Designing a helical minibinder for a Peptidase M60 domain

How do you cover a largely helical surface where aromatic and aliphatic side chains sit right beside charged ones? A binder has to bury the greasy parts while leaving polar groups either paired or in water. That is the problem posed by this site on a Peptidase M60 domain-containing protein from Clupeocephala, whose sequence here may represent a single domain. All structures and outcomes below are computed predictions, and none is a laboratory measurement.

Target sequence: MWVALETYMQLQEQFGWDAFKKVFAAYHTMQNVPNDNKGKMNLYAETFSLAVNRNLAPFFKAWGWPIEPATEEKLSNMSVWSDHPMAQYD

Starting minibinder, 87 residues: SRARARRRSRRQIRAIRRIVRRVARLVRRNPSPATRRILRFFRQLRDVAIDEAHSESNPFKTLTELVIAVGDFRALEAGVRAFIARQ

The predicted pose of the binder on its target:
């Protein structure tokens, strides 16, 4: 959950506040959310990706988020956000 | 209960407003296109959190606590301070 401010701003500029509202709504229905930072970051990456129907794993990984293989598998059937703001720094 | 939930929600909203006021002061002391973009983001995020806290279809006080809780806003504020310190 603890992320660089720019990460959130880039998500907001690309996907708008409606995406954030969908993420808020999804969290409301969840039980037993992770207490550790890695677990929180993986859940957030999954939840945001589902809210916008795009695989955002490369974006979060580019920001240094510890995205686990299990999370990548869950997102693998959605189109990858390959032209994200961080792609230019490869 | 609803009463306990409303007290928690009011406390969270007050804390969020306080943090945004602190960010606004930092931006006034360090004006730039970048710091103005940051303040705009904080103000909009605060407004979204407050609107969601009042949403009948989403009793998202828990969501605010999980996603935009005081701790999360404090981490975002720390990022602003770090950005300014690098200038």
């Amino acid at each position: 959950m603890w992320v660089a401010l720019e990460t959130y701003m880039q998500l907001q500029e690309q996907f708008g506040w409606d995406a954030f509202k969908k993420v808020f709504a999804a969290y409301h229905t969840m039980q037993n959310v992770p207490n550790d930072n890695k677990g929180k970051m993986n859940l957030y990456a999954e939840t945001f990706s589902l809210a916008v129907n795009r695989n955002l794993a490369p974006f979060f990984k580019a920001w240094g988020w510890p995205i686990e293989p299990a999370t990548e598998e869950k997102l693998s059937n959605m189109s990858v956000w390959s032209d994200h703001p961080m792609a230019q720094y490869d | 209960s609803r009463a306990r939930a409303r007290r928690r929600s009011r406390r969270q909203i007050r804390a969020i407003r306080r943090i945004v006021r602190r960010v606004a002061r930092l931006v006034r002391r360090n004006p730039s296109p970048a710091t103005r973009r940051i303040l705009r983001f904080f103000r909009q995020l605060r407004d979204v959190a407050i609107d969601e806290a009042h949403s009948e279809s989403n009793p998202f006080k828990t969501l605010t606590e999980l996603v935009i809780a005081v701790g999360d806003f404090r981490a975002l504020e720390a990022g602003v301070r770090a950005f300014i310190a690098r200038q």

The starting design, our first lead, docks mainly through helix 2. Its Ile38, Phe41 and Phe42 gather around target Leu5, while Gln44, Leu45 and Val48 surround target Trp17. Helix 3 contributes only Leu76, against target Leu5 and Tyr8. Every replacement is in the binder, and each trial starts from the current lead.

1. Q44V, in helix 2, is predicted to be deleterious. Gln44 both rests against target Trp17 and hydrogen bonds to it. Valine keeps the nonpolar contact but has no side-chain amide, and the missing bond may explain the cost. The binder also shifts, reaching target Phe20 and His28 but losing the Arg37 salt bridge to target Glu6 and the Phe42 contact with target Leu5.

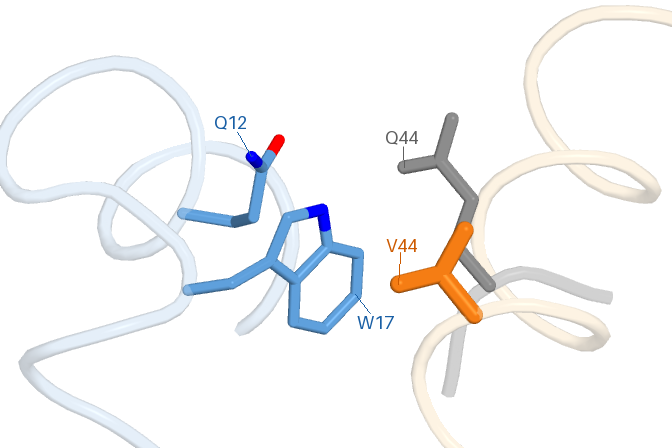
Q44V beside target Gln12 and Trp17, with the old side chain in gray, the new one in orange and target residues in blue. Only one of the repeated predictions is pictured each time, with dashes for its possible hydrogen bonds; the discussion ignores those that don't recur across predictions.

2. L45D with V67L is expected to hurt badly. Leu45 in helix 2 lies against target Trp17, whereas Val67 in helix 3 has no persistent target contact. The variant cannot be placed reliably. Burying a carboxylate beside an indole ring is the likelier problem, although the replacements are not tested separately.

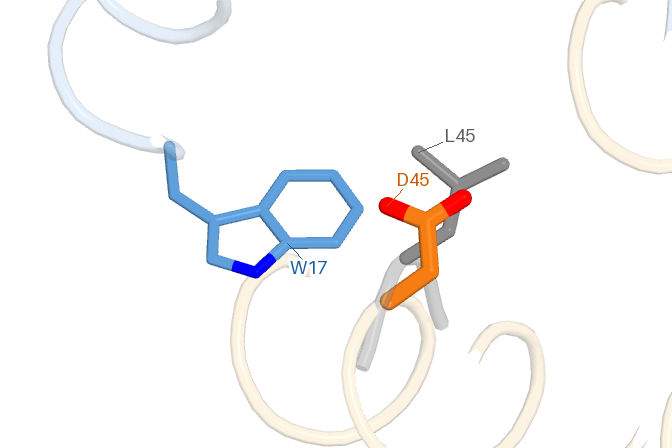
L45D next to target Trp17.

3. With F41I and L63I, predicted affinity is much lower. Phe41 in helix 2 nestles among target Leu5, Tyr8, Met9, Gln12 and Trp17, while Leu63 in helix 3 makes no lasting contact. No dependable binding mode emerges. A short, branched isoleucine probably cannot fill the space of a flat ring, but L63I may contribute.

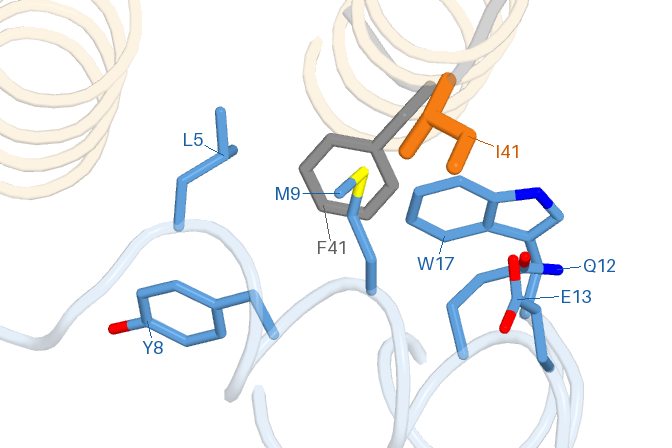
F41I, overlaid on the earlier pose, among target Leu5, Tyr8, Met9, Gln12, Glu13 and Trp17.

4. F41S alone makes the design far less likely to bind, by the model. The docking becomes uncertain, and this time position 41 is isolated as the cause. Small, polar serine would leave the hollow between target Tyr8, Met9 and Trp17 mostly empty, giving up the hydrophobic burial that phenylalanine provides.

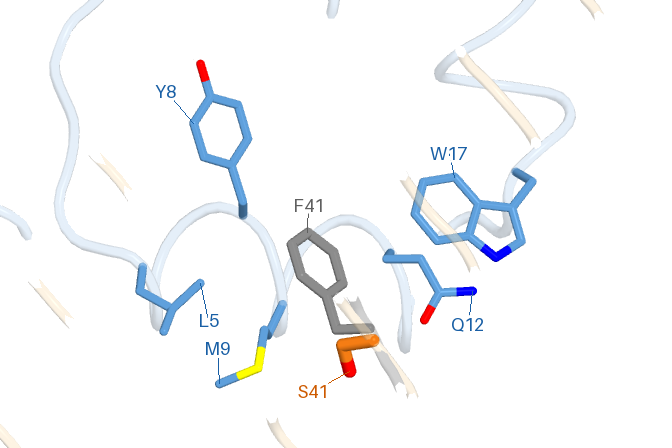
F41S, overlaid on the earlier pose, with target Leu5, Tyr8, Met9, Gln12 and Trp17.

5. F41M plus P59G sharply reduces predicted binding. There is no trustworthy complex to inspect. Methionine is hydrophobic, but its flexible chain may be a poor substitute for a ring between target Tyr8 and Trp17. Pro59, in helix 3, has no regular target partner, yet glycine there could loosen the binder's backbone, so the blame cannot be assigned.

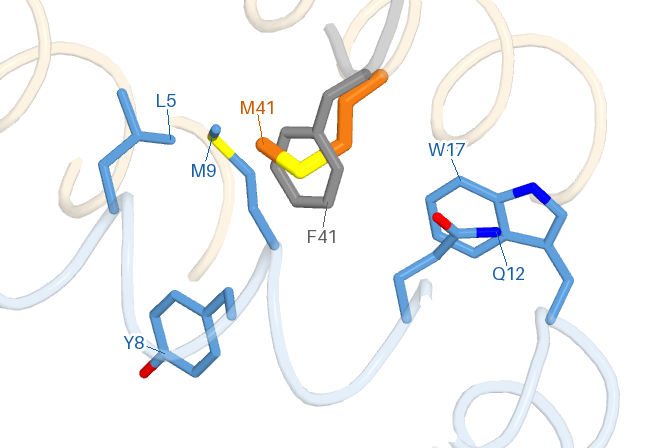
F41M surrounded by target Leu5, Tyr8, Met9, Gln12 and Trp17.

6. E52Y with A75I is predicted to be neutral. In helix 2, Tyr52 leans on target Phe24 as the glutamate does. In helix 3, Ile75 just grazes target Met1, where alanine has no stable contact. The added bulk seems to find little new surface to bury, and neither replacement is kept.

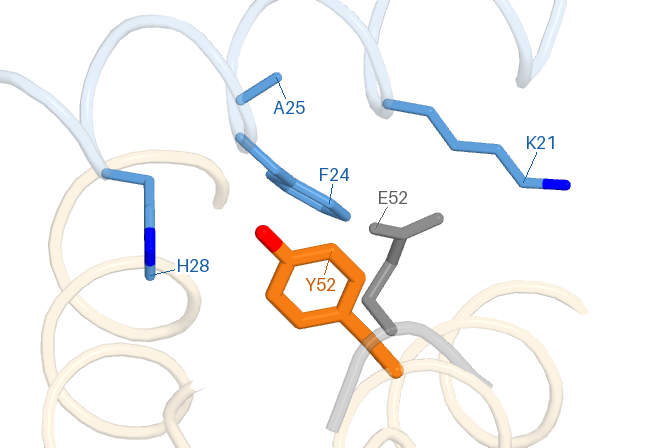
E52Y near target Lys21, Phe24, Ala25 and His28.

7. L45V lowers predicted affinity. Valine still reaches target Trp17, but the binder repositions. Its Val48 loses target Lys21 and Phe24, while Leu66 picks up that phenylalanine and Ala75 meets target Met1. Leucine's extra length may help seat helix 2 so that its neighbours also fit.

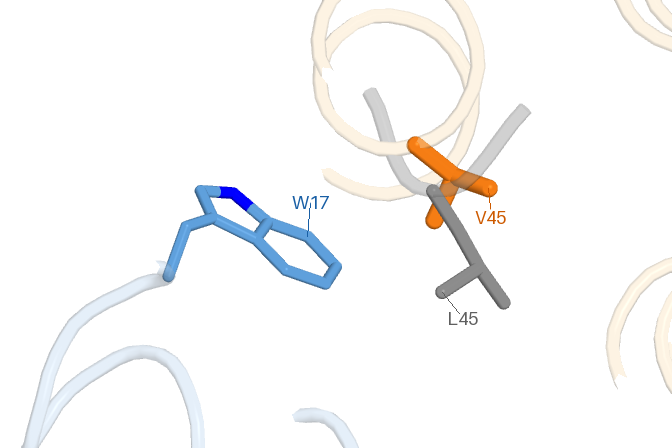
L45V against target Trp17.

8. R37L is predicted to be strongly deleterious. Arg37, in helix 2, forms salt bridges with target Glu6 and Glu13 and lies along target Met9. With leucine, the model finds no convincing arrangement. Leucine could mimic arginine's nonpolar stem but cannot pair with acids, which suggests that the charge matters here.

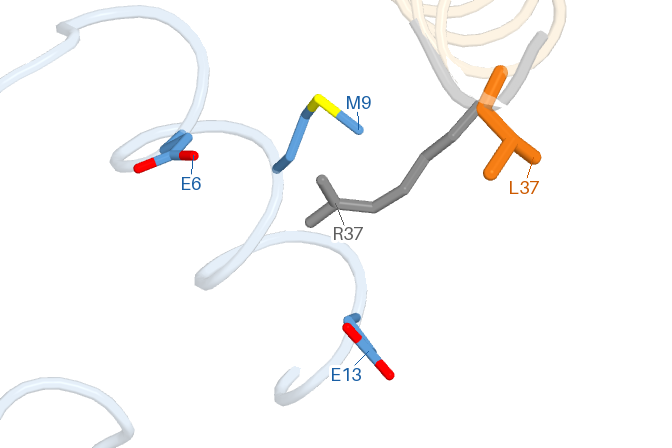
R37L with target Glu6, Met9 and Glu13.

9. L45I together with L63T is expected to hurt. Ile45 retains the contact with target Trp17, and position 63 remains unengaged. Target Phe24 loses binder Val48 and meets binder Glu65 instead. L45V also breaks that Val48 contact, so branching near the backbone may suit position 45 poorly, though Thr63 could share the responsibility.

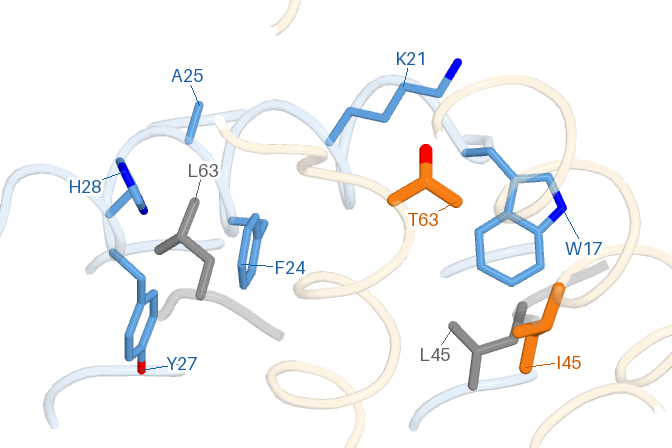
L45I and L63T with target Trp17, Lys21, Phe24, Ala25, Tyr27 and His28.

10. Combining F41Y and L45D leaves predicted affinity far lower. Both original residues touch target Trp17, and the variant has no reliable docking. Asp45 already appears in the large loss of trial 2, so we cannot tell whether the hollow around position 41 would accept tyrosine's hydroxyl.

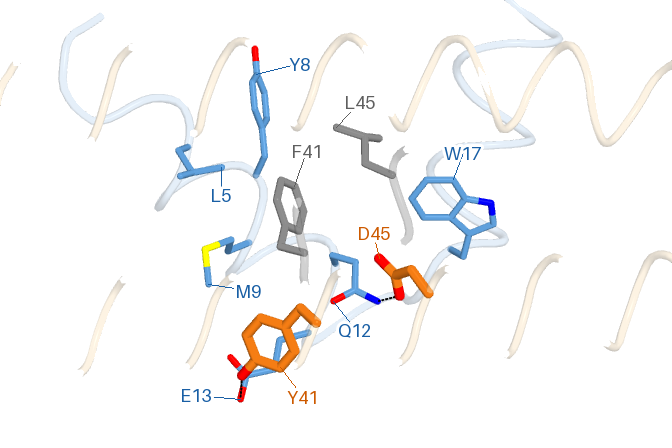
F41Y and L45D with target Leu5, Tyr8, Met9, Gln12, Glu13 and Trp17.

11. Q44R reduces predicted binding. A long, charged side chain replaces the amide that hydrogen bonds to target Trp17, and the binder's placement becomes doubtful. Together with Q44V, this suggests that the current lead depends on that bond to hold its orientation.

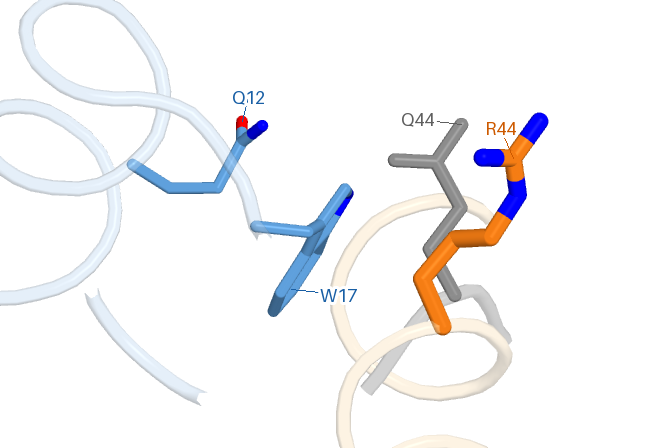
Q44R beside target Gln12 and Trp17.

12. The F41L and L66Y variant is much less likely to bind, by the model. Leu66 in helix 3 has no consistent contact in the current lead, and the new interface is too uncertain to read. Tyr66 may play a part, but the result fits the idea that an aliphatic chain cannot match Phe41 between target Tyr8 and Trp17.

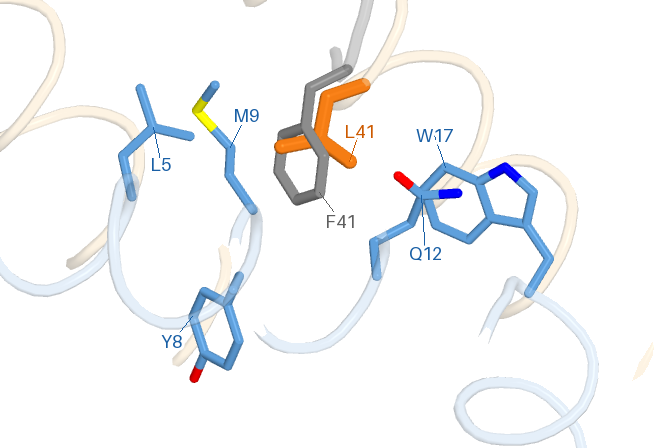
F41L among target Leu5, Tyr8, Met9, Gln12 and Trp17.

13. I38L, in helix 2, is expected to hurt severely. Ile38 fits against target Leu5 and Met9, while its isomer yields no credible complex. Size and hydrophobicity hardly change, so shape is a plausible cause, but the contacts do not explain so large an effect.

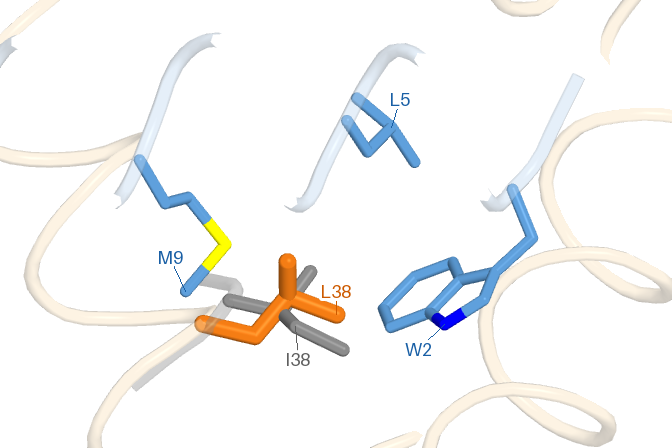
I38L near target Trp2, Leu5 and Met9.

14. K61R, in helix 3, is predicted to be beneficial. Lys61 has no sustained target contact, and arginine only brushes target His28. Its broad guanidinium group may sit more readily against a ring, although so faint a contact is a thin explanation. This variant becomes the current lead.

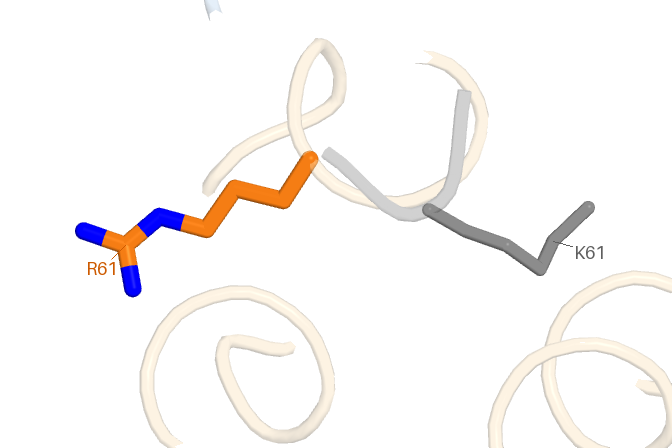
K61R, with the old binder overlaid on the new pose and no target residue near enough to draw.

15. E65M with D72E greatly improves predicted binding. Neither helix 3 position holds the target beforehand. Now Met65 lies against target Phe24, Tyr27 and His28, while Glu72 hydrogen bonds to target Tyr27 and touches target Tyr44. Pliable, nonpolar methionine plausibly suits that aromatic patch better than a carboxylate does, though the two replacements arrive together. The binder also shifts, bringing Phe41 onto target Phe20 and Leu45 onto target Phe20 and Phe24, while Arg37 releases target Glu6 and Phe42 leaves target Leu5. Both replacements join K61R in the current lead.

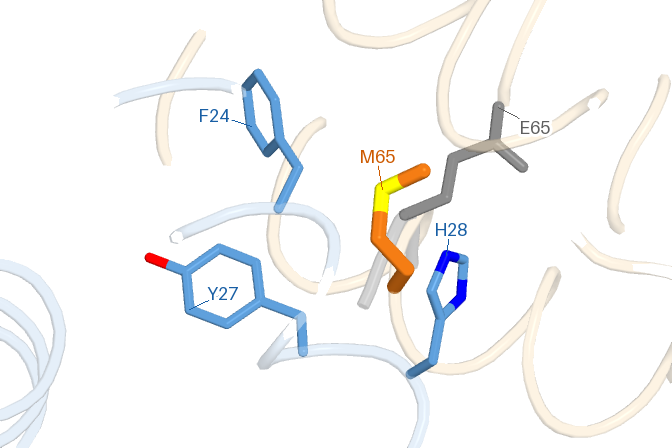
E65M with target Phe24, Tyr27 and His28, the old binder overlaid on the new pose.

16. R37L plus E52W is predicted to be highly deleterious. In the current lead, Arg37 pairs with target Glu13. Glu52 now forms a salt bridge with target Lys21, hydrogen bonds to target His28 and rests on target Phe24 and Ala25. The variant can make neither ion pair and has no well-defined placement. Since R37L is damaging alone in trial 8, tryptophan's share is unknown.

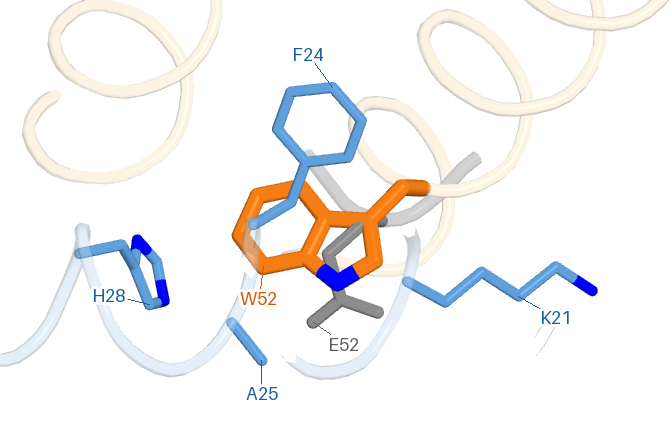
E52W beside target Lys21, Phe24, Ala25 and His28.

17. With Q44R and E72D, predicted binding is essentially unchanged. Arg44 stays against target Trp17 without the hydrogen bond. Asp72 gives up target Tyr44 but hydrogen bonds to target Tyr8 and Tyr27. Q44R is costly in trial 11, so either the broader interface now tolerates it or Asp72 compensates. Restoring aspartate without a net loss also points to Met65 as the likelier driver in trial 15. The current lead stays.

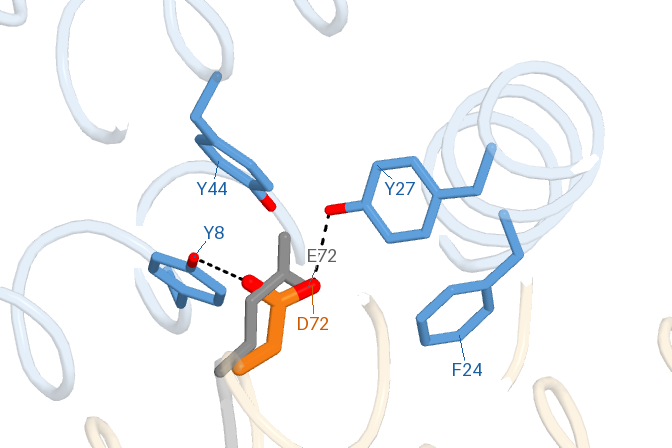
E72D among target Tyr8, Phe24, Tyr27 and Tyr44.

18. R61A is predicted to be neutral. In the current lead, Arg61 touches target His28 and Thr29 and makes a backbone hydrogen bond to the histidine. Alanine loses the threonine but keeps both histidine interactions, so the long side chain appears dispensable in this pose. The replacement is not carried forward.

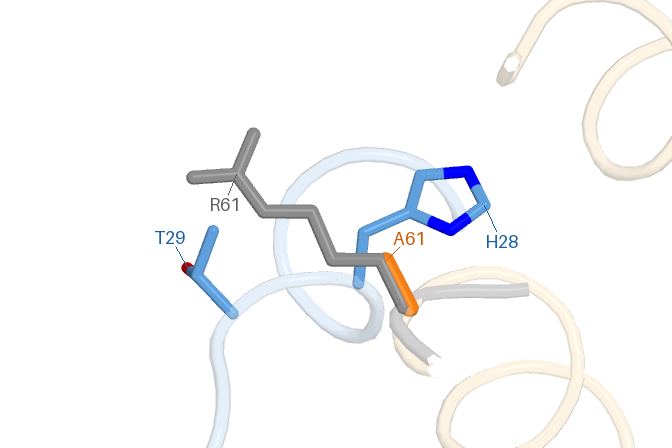
R61A next to target His28 and Thr29.

The best design overall comes from trial 15 and carries K61R, E65M and D72E. Its predicted affinity is far higher than that of the start, and its interface is modelled with confidence.

Final sequence: SRARARRRSRRQIRAIRRIVRRVARLVRRNPSPATRRILRFFRQLRDVAIDEAHSESNPFRTLTMLVIAVGEFRALEAGVRAFIARQ

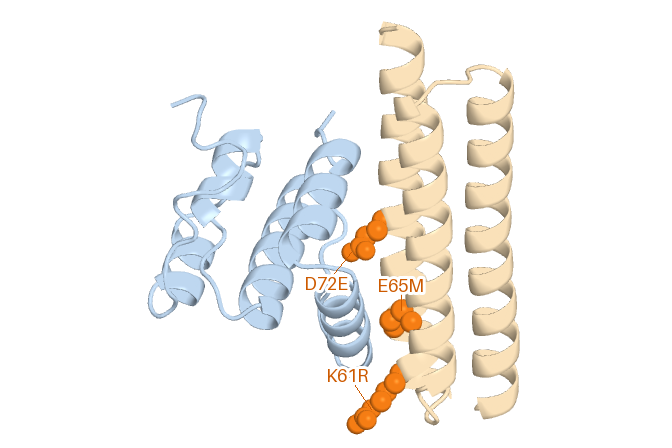
The whole final complex, with the target in pale blue, the binder in pale orange and side chains that differ from the start as orange spheres.

So what does this target want? The predictions favor a closely fitted hydrophobic stripe on binder helix 2: isoleucine at 38 against target Leu5 and Met9, phenylalanine at 41 among target Tyr8, Trp17 and Phe20, and leucine at 45 across target Trp17, Phe20 and Phe24, with Val48 alongside. Polar partners border that stripe, most clearly Arg37 facing target Glu13. Glu52 pairs with target Lys21 and Gln44 bonds to target Trp17, although each is replaced without net cost in one background.

The predictions also favor engaging helix 3, with a flexible nonpolar residue such as methionine at 65 on target Phe24, Tyr27 and His28, and either acidic residue at 72 to bond with target Tyr27. Binder Ile68 and Leu76 extend the nonpolar cover, and once this helix is seated, position 61 can be small. They argue against removing the ring at 41 or the charge at 37, putting a beta-branched or acidic residue at 45, and treating leucine and isoleucine as interchangeable in the core of the interface.